Biochemist: What is the starting design, and how does it sit?

Structural biologist: It is a 69-residue helical minibinder against a bacterial nuclear transport factor 2 family protein. The structures are models, and every binding effect is a prediction from scoring them, not a measurement.

Biochemist: The target sequence is MRRLLLLLSLAALALPARAQAPEADPADVGTISAILDAVYDVISGPATEARDWDRFRSLLHPEARLIPLGQRPDSSWAPAVIWSVEDYVAYGSNAFANAPLFQGKGFYEVESARRIERYAHLAHAWSTYESRLDPDEEPFARGINSFQLVHDGARWWVLAITWEQESPATPIPAPYLPE

The binder starts as GRKELIKRFREIEANPDPDEQVEEMLEVFRELKEEGDEEGARALAAMAVFHFFPNGLEDKLDEFIEAVQ

The predicted pose of the binder on its target:
């Protein structure tokens, strides 16, 4: 009893400070539509502008996962990577470091259609995206983001994003295209 | 145009060999540059970045970047 209570006390005192996201702008996280818009806005911009990765972190739960889906060399569709928030920040920072390769353009991911379903503190969105190097150029890719969202009583959090790029074998279905 | 470039890139992605993917992407990139199609060339480069990173093939992306610089 006494030794068990001491061990529980030491374990509680030894626990690391819980990782926390940076403070969110309330306007970004007050509604489902707002947080979806903020995700696209924060990753988009010209090559001359560093992304606000603290804003990005403020939108995603610290334990969130980001999972791109594509066909593996063995023809399976198993995810090659399951990214943490920090893994994605490293990916995005490296992608924009390749700006000379993109000839001084940027990266813009814009939603073209969304379908939201909510049950209380849970929500899901199918979010069709287009990716461009410049707002005035043709997309180089499009696909669907699947967002899992949770409301903690004060604000919305992105808990997971999984996505797949459109290919000839996987055309985007009509209900998920712009009207 | 862009529709043809995307189709061509999807055909490269269907090749199971990542080394051959890099070689084929470089061939397309060089053709676009020789034709003066700078918009197409940078779109091809973007497709390569967003292909290799999500597939855990950062070493192949590094090879592509080195070859086109």
């Amino acid at each position: 009893m006494r030794r068990l209570l001491l061990l529980l006390s030491l374990a509680a005192l030894a626990l690391p400070a819980r990782a926390q996201a940076p403070e969110a702008d309330p306007a970004d996280v007050g509604t489902i539509s707002a947080i979806l818009d903020a995700v696209y806005d924060v990753i988009s911009g010209p090559a001359t502008e560093a992304r606000d990765w603290d804003r990005f972190r403020s939108l995603l739960h610290p334990e969130a996962r980001l999972i791109p889906l594509g066909q593996r060399p063995d023809s399976s569709w198993a995810p090659a990577v399951i990214w943490s928030v920090e893994d994605y920040v490293a990916y995005g920072s490296n992608a924009f470091a390749n700006a000379p390769l993109f000839q001084g353009k940027g990266f813009y991911e814009v939603e073209s259609a969304r379908r939201i379903e909510r049950y209380a503190h849970l929500a899901h969105a199918w979010s069709t995206y287009e990716s461009r190097l410049d707002p005035d150029e043709e997309p180089f890719a499009r696909g669907i983001n699947s967002f899992q969202l949770v409301h903690d009583g004060a604000r919305w959090w992105v808990l997971a994003i999984t996505w797949e790029q459109e290919s000839p074998a996987t055309p985007i279905p009509a209900p998920y295209l712009p009207e | 145009g862009r529709k043809e470039l995307i189709k061509r890139f999807r055909e490269i992605e269907a090749n199971p060999d990542p080394d051959e993917q890099v070689e084929e992407m470089l061939e397309v990139f060089r053709e676009l540059k020789e034709e003066g199609d700078e918009e197409g060339a940078r779109a091809l480069a973007a497709m390569a970045v967003f292909h290799f990173f999500p597939n855990g093939l950062e070493d192949k992306l590094d090879e592509f970047i080195e070859a086109v610089q």

Structural biologist: Binder helix 3 lies across the target's Tyr91, Leu101, Phe102, Phe107 and Phe140. Helix 1 also covers Phe140 and hydrogen-bonds to the target backbone. Each candidate makes one swap in the binder and is compared with the running best.

Biochemist: What does p.Glu58Pro do?

Structural biologist: Glu58, in helix 4, has no steady target contact. The swap is predicted to be deleterious. Proline makes none either, but the pose changes, perhaps because it disturbs the helix.

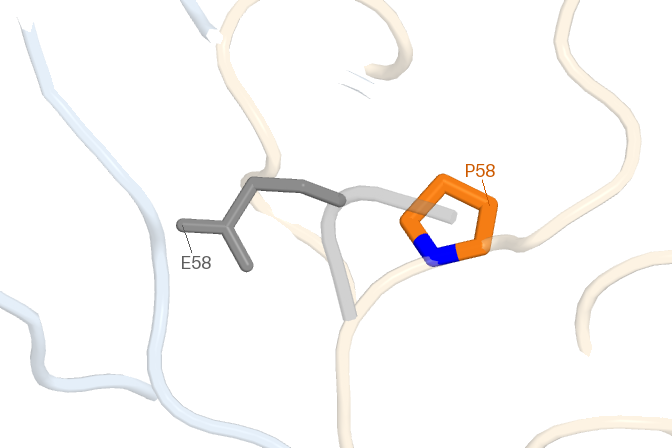
The p.Glu58Pro site, old binder overlaid on the new pose, with the old side chain gray and the new orange; target residues, blue elsewhere, are too distant to draw. Throughout, dashed lines are the polar contacts of just the one model drawn; only those that persist from model to model count as bonds in the text.

Biochemist: And p.Ala45Leu, in helix 3?

Structural biologist: Ala45 rests against the target's Leu101 and Phe102. The change is predicted to be neutral. Leucine keeps only Leu101, and the pose shifts, with binder Arg2 trading target Glu138 for a salt bridge to Glu137. Gains and losses may cancel.

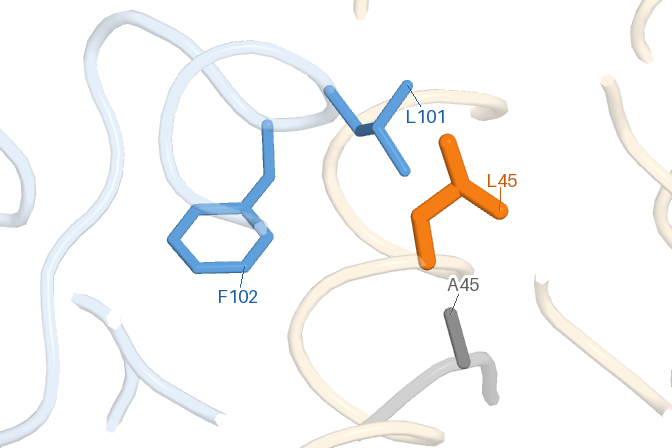
The p.Ala45Leu swap with target Leu101 and Phe102.

Biochemist: What about p.Ala41Asp?

Structural biologist: Ala41, also in helix 3, makes no lasting target contact. The calculation strongly disfavors the swap. No reliable pose emerges, so contacts cannot explain it, though aspartate generally suits helices poorly.

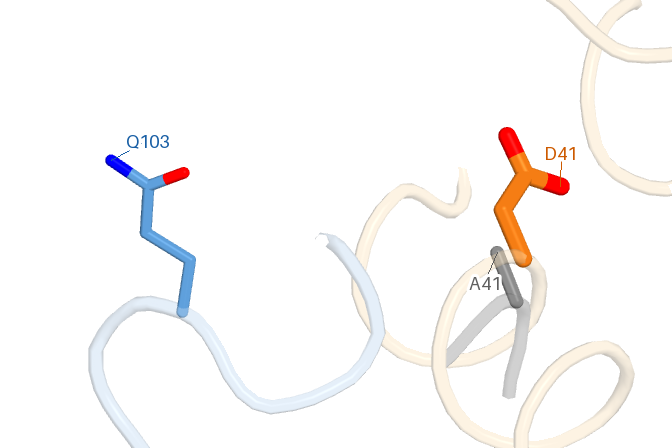
The p.Ala41Asp swap with target Gln103.

Biochemist: How does p.Arg2Trp fare?

Structural biologist: Arg2, in helix 1, lies against target Glu138 and hydrogen-bonds to the backbone there and at Pro139. This candidate is disfavored by the calculation. Tryptophan touches both residues without those bonds, and its bulky ring may fit this acidic loop badly.

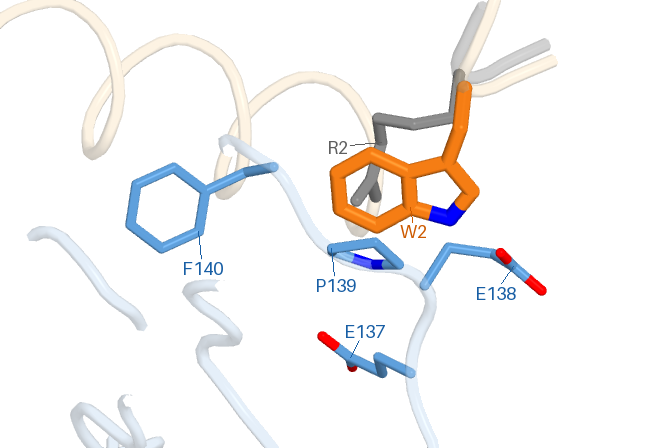
The p.Arg2Trp swap with target Glu137, Glu138, Pro139 and Phe140.

Biochemist: And p.Ala45Tyr?

Structural biologist: This replaces the alanine against target Leu101 and Phe102, and is predicted to be deleterious. Tyrosine keeps only Leu101, while binder Glu38 and Arg42 lose their hydrogen bonds to target Gln103. The site seems to accommodate leucine but not a long, rigid ring.

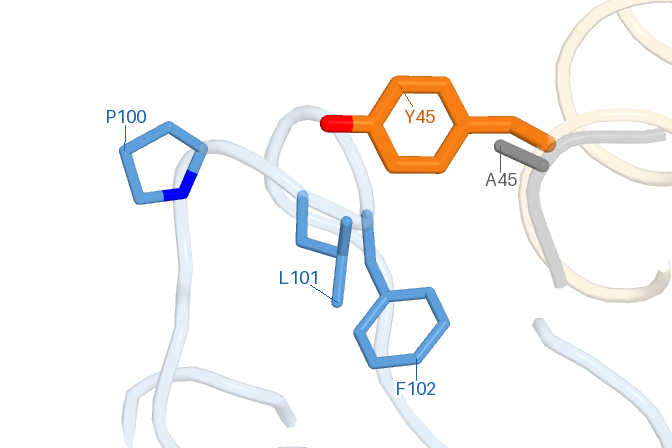
The p.Ala45Tyr swap with target Pro100, Leu101 and Phe102.

Biochemist: What happens with p.Glu39Tyr?

Structural biologist: Glu39, in helix 3, presses against the target's like-charged Glu137. The swap is predicted to be strongly deleterious. It removes a possible repulsion, yet yields no trustworthy pose, leaving the cause unclear.

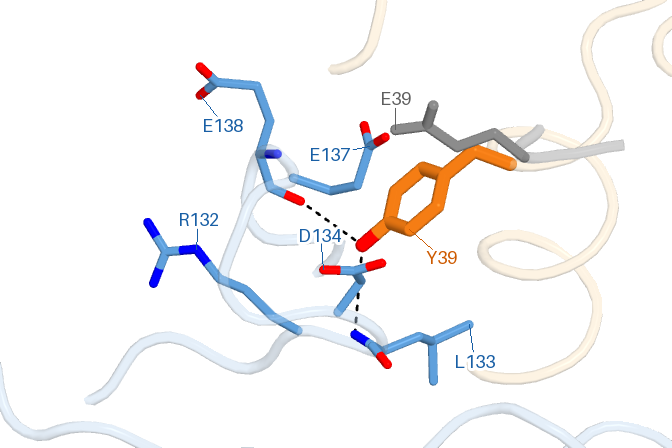
The p.Glu39Tyr swap with target Arg132, Leu133, Asp134, Glu137 and Glu138.

Biochemist: And p.Ile65Leu?

Structural biologist: Ile65, in helix 4, grazes target Asn98 and Leu101. The calculation disfavors the change. Leucine brushes only Leu101, and binder Glu38 and Arg42 lose contacts with target Gln103, so the different branching may unsettle neighboring packing.

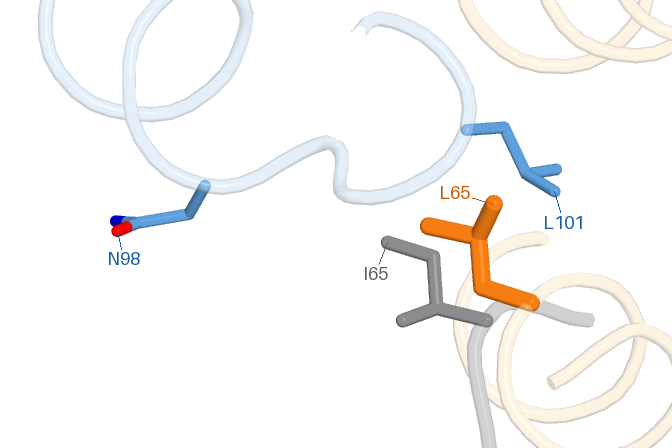
The p.Ile65Leu swap with target Asn98 and Leu101.

Biochemist: What of p.Ala43Val?

Structural biologist: Ala43, in helix 3, lightly touches target Leu133 and Phe140. Valine is predicted to be deleterious. It sits more firmly on Leu133, but binder Arg2 and Arg10 lose backbone hydrogen bonds to target Glu138 and Glu166. The added bulk may displace helix 1.

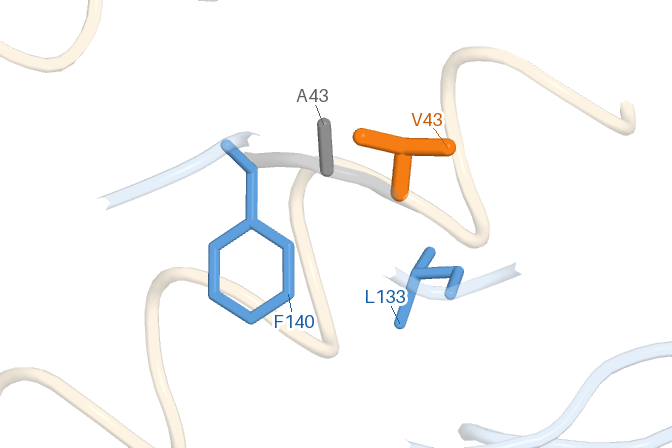
The p.Ala43Val swap with target Leu133 and Phe140.

Biochemist: And p.Arg2Val?

Structural biologist: This removes the arginine bonded to the backbone of target Glu138 and Pro139, and is predicted to be neutral. Valine still touches Glu138, and binder Ile65 settles onto target Leu101. Those bonds look dispensable, suggesting that tryptophan's problem is bulk.

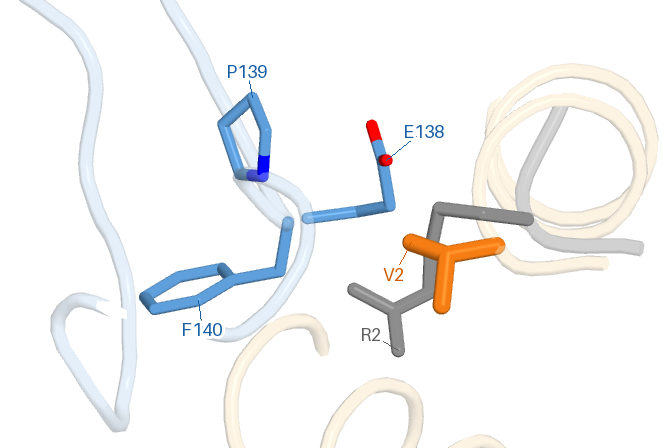
The p.Arg2Val swap with target Glu138, Pro139 and Phe140.

Biochemist: What does p.Pro16Val do?

Structural biologist: Pro16, in the loop after helix 1, leans on target Pro73. The swap is favored by the calculation and joins the running best. Valine has no steady contact, but binder Pro18 takes over Pro73, and binder Arg10 moves its hydrogen bond from target Glu166 to Gln165. A more flexible loop may seat better.

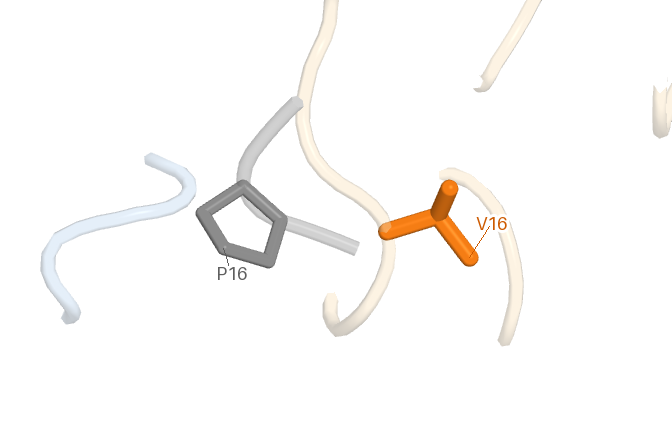
The p.Pro16Val site, old binder overlaid on the new pose, with no target residue near enough to draw.

Biochemist: And p.Lys7Ser?

Structural biologist: Lys7, in helix 1, just reaches target Pro168. Serine is predicted to be neutral and is not kept. It touches Pro168 just as lightly, and although binder Ala45 loses target Phe102, this peripheral side chain seems to matter little.

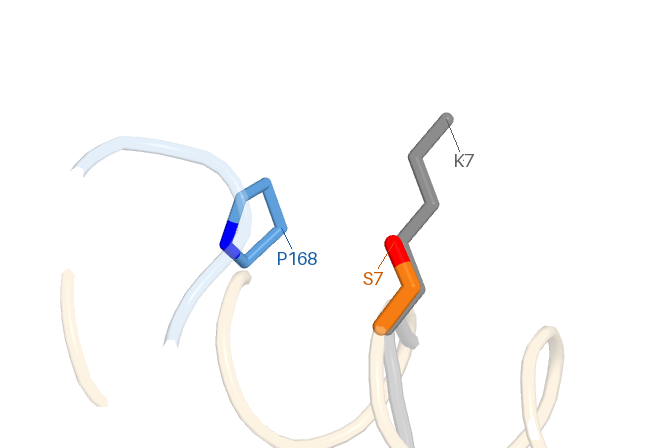
The p.Lys7Ser swap with target Pro168.

Biochemist: How about p.Arg10Thr?

Structural biologist: Arg10 hydrogen-bonds to target Gln165 and lies along Ser167 and Pro168. The calculation disfavors this candidate. Threonine retains only Ser167, probably being too short to span the rest.

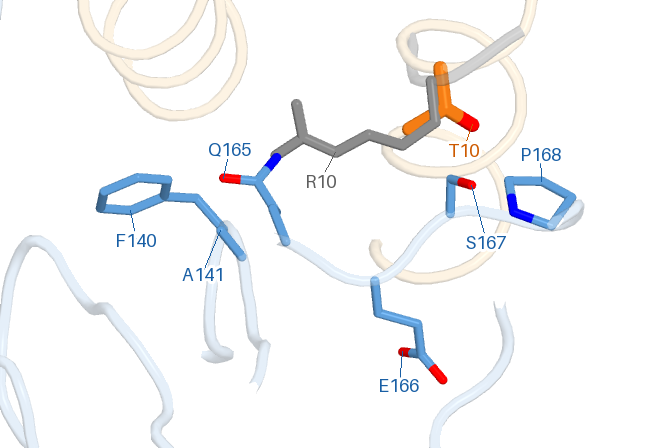
The p.Arg10Thr swap with target Phe140, Ala141 and Gln165 through Pro168.

Biochemist: And p.Ala14Leu?

Structural biologist: Ala14, in helix 1, skims target Gln71. Leucine is predicted to be deleterious. It presses on Gln71, but binder Arg10 loses its bond to target Gln165, possibly a poor trade.

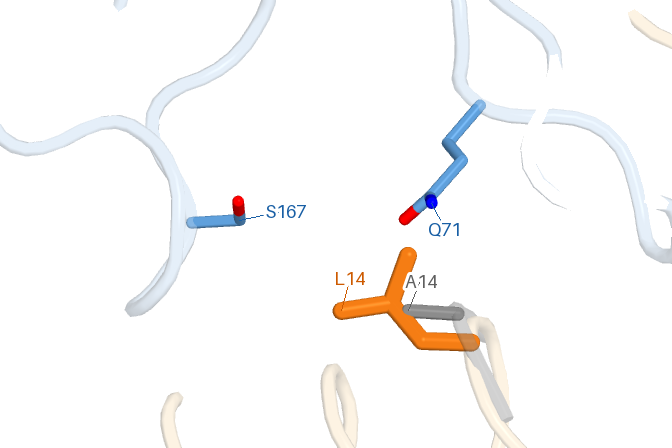
The p.Ala14Leu swap with target Gln71 and Ser167.

Biochemist: What about p.Met47Ile?

Structural biologist: Met47, in helix 3, rests on target Phe140. The swap is disfavored by the calculation. Isoleucine only grazes Phe140 and Gln165, and the pose shifts, with binder His51 replacing Arg10 in bonding to Gln165. Flexible, unbranched methionine probably follows the aromatic ring better.

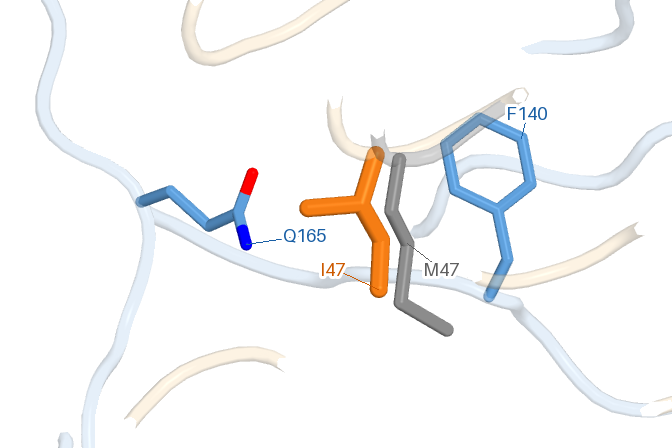
The p.Met47Ile swap with target Phe140 and Gln165.

Biochemist: And p.Ala46Trp?

Structural biologist: Ala46, in helix 3, nestles against target Phe102, Leu133 and Phe140. Tryptophan is predicted to be strongly deleterious. It reaches further, to target Ala95, Phe96 and Phe107, but binder Arg2 and Arg10 lose hydrogen bonds. The ring may act as a wedge where alanine allows close approach.

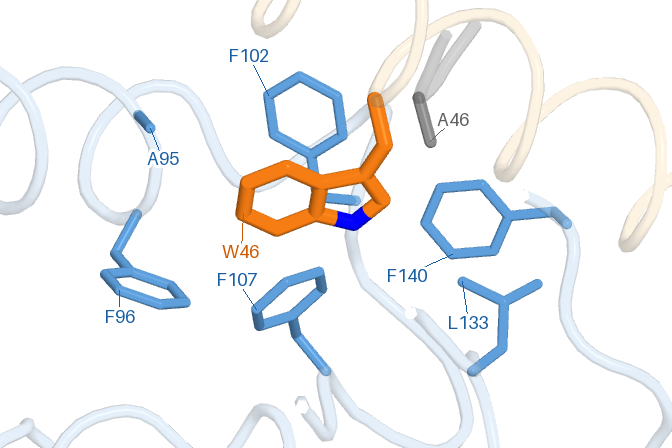
The p.Ala46Trp swap with target Ala95, Phe96, Phe102, Phe107, Leu133 and Phe140.

Biochemist: What happens with p.Pro54Gly?

Structural biologist: Pro54, late in helix 3, contacts target Pro68, Trp83 and Tyr91. The calculation strongly favors the swap, and it enters the running best. The pose shifts, and the glycine backbone hydrogen-bonds to target Trp163. Binder Arg2 gains a salt bridge to target Glu137, while Arg10 loses its bond to target Gln165. Removing the ring probably frees the backbone to find a better fit.

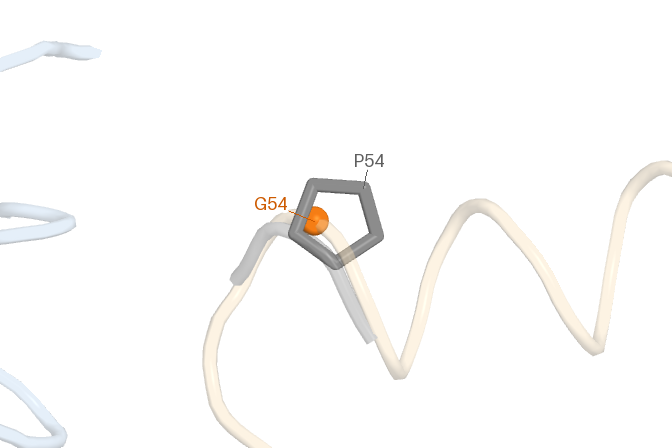
The p.Pro54Gly site, old binder overlaid on the new pose, with no target residue near enough to draw.

Biochemist: And p.Arg42Gly?

Structural biologist: Arg42, in helix 3, now lies along target Leu101, Phe102 and Gln103, bonding to the Gln103 backbone. Glycine is predicted to be beneficial and is kept. It only brushes those residues, while binder Phe50 gains target Ala95. Losing the long side chain may let the helix settle.

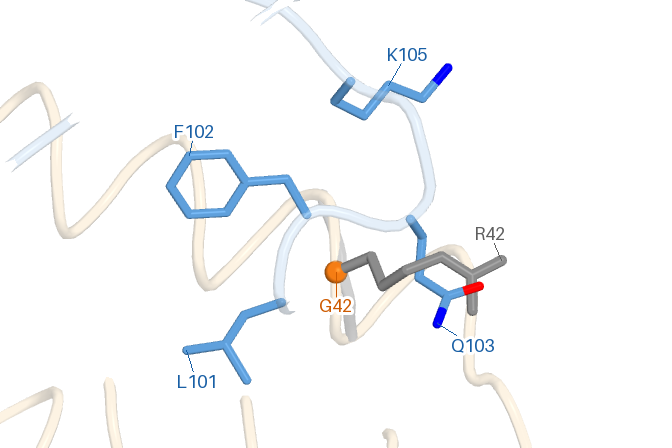
The p.Arg42Gly swap with target Leu101, Phe102, Gln103 and Lys105.

Biochemist: Which design is best overall?

Structural biologist: The one carrying p.Pro16Val/p.Arg42Gly/p.Pro54Gly, which the calculation strongly favors over the start, with a confidently modelled interface.

Its sequence is GRKELIKRFREIEANVDPDEQVEEMLEVFRELKEEGDEEGAGALAAMAVFHFFGNGLEDKLDEFIEAVQ

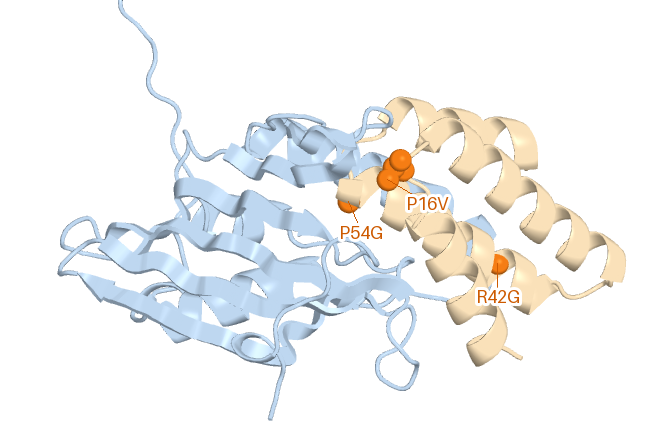
The final complex, target pale blue and binder pale orange, with side chains that differ from the start as orange spheres.

Biochemist: So what does this target want?

Structural biologist: The predictions favor a hydrophobic helix 3 face. Binder Phe50 meets target Phe96, Phe102 and Phe107, and Phe53 meets target Trp83, Tyr88 and Tyr91. Binder Ile6, Phe9 and Met47 cover target Phe140. Around them, binder Arg2, Lys3, Arg10 and Glu39 form salt bridges with target Glu137, Glu138, Glu166 and Lys105 respectively, although position 2 tolerated valine in the starting design.

The predictions also favor glycine at binder positions 42 and 54, valine over proline at 16, alanine at 14, 41, 43 and 46, a long polar side chain at 10 and methionine at 47. They disfavor large aromatics at 2, 39, 45 and 46, aspartate at 41, proline at 58 and leucine at 65. Here, room for the helices to settle appears to count for more than added bulk.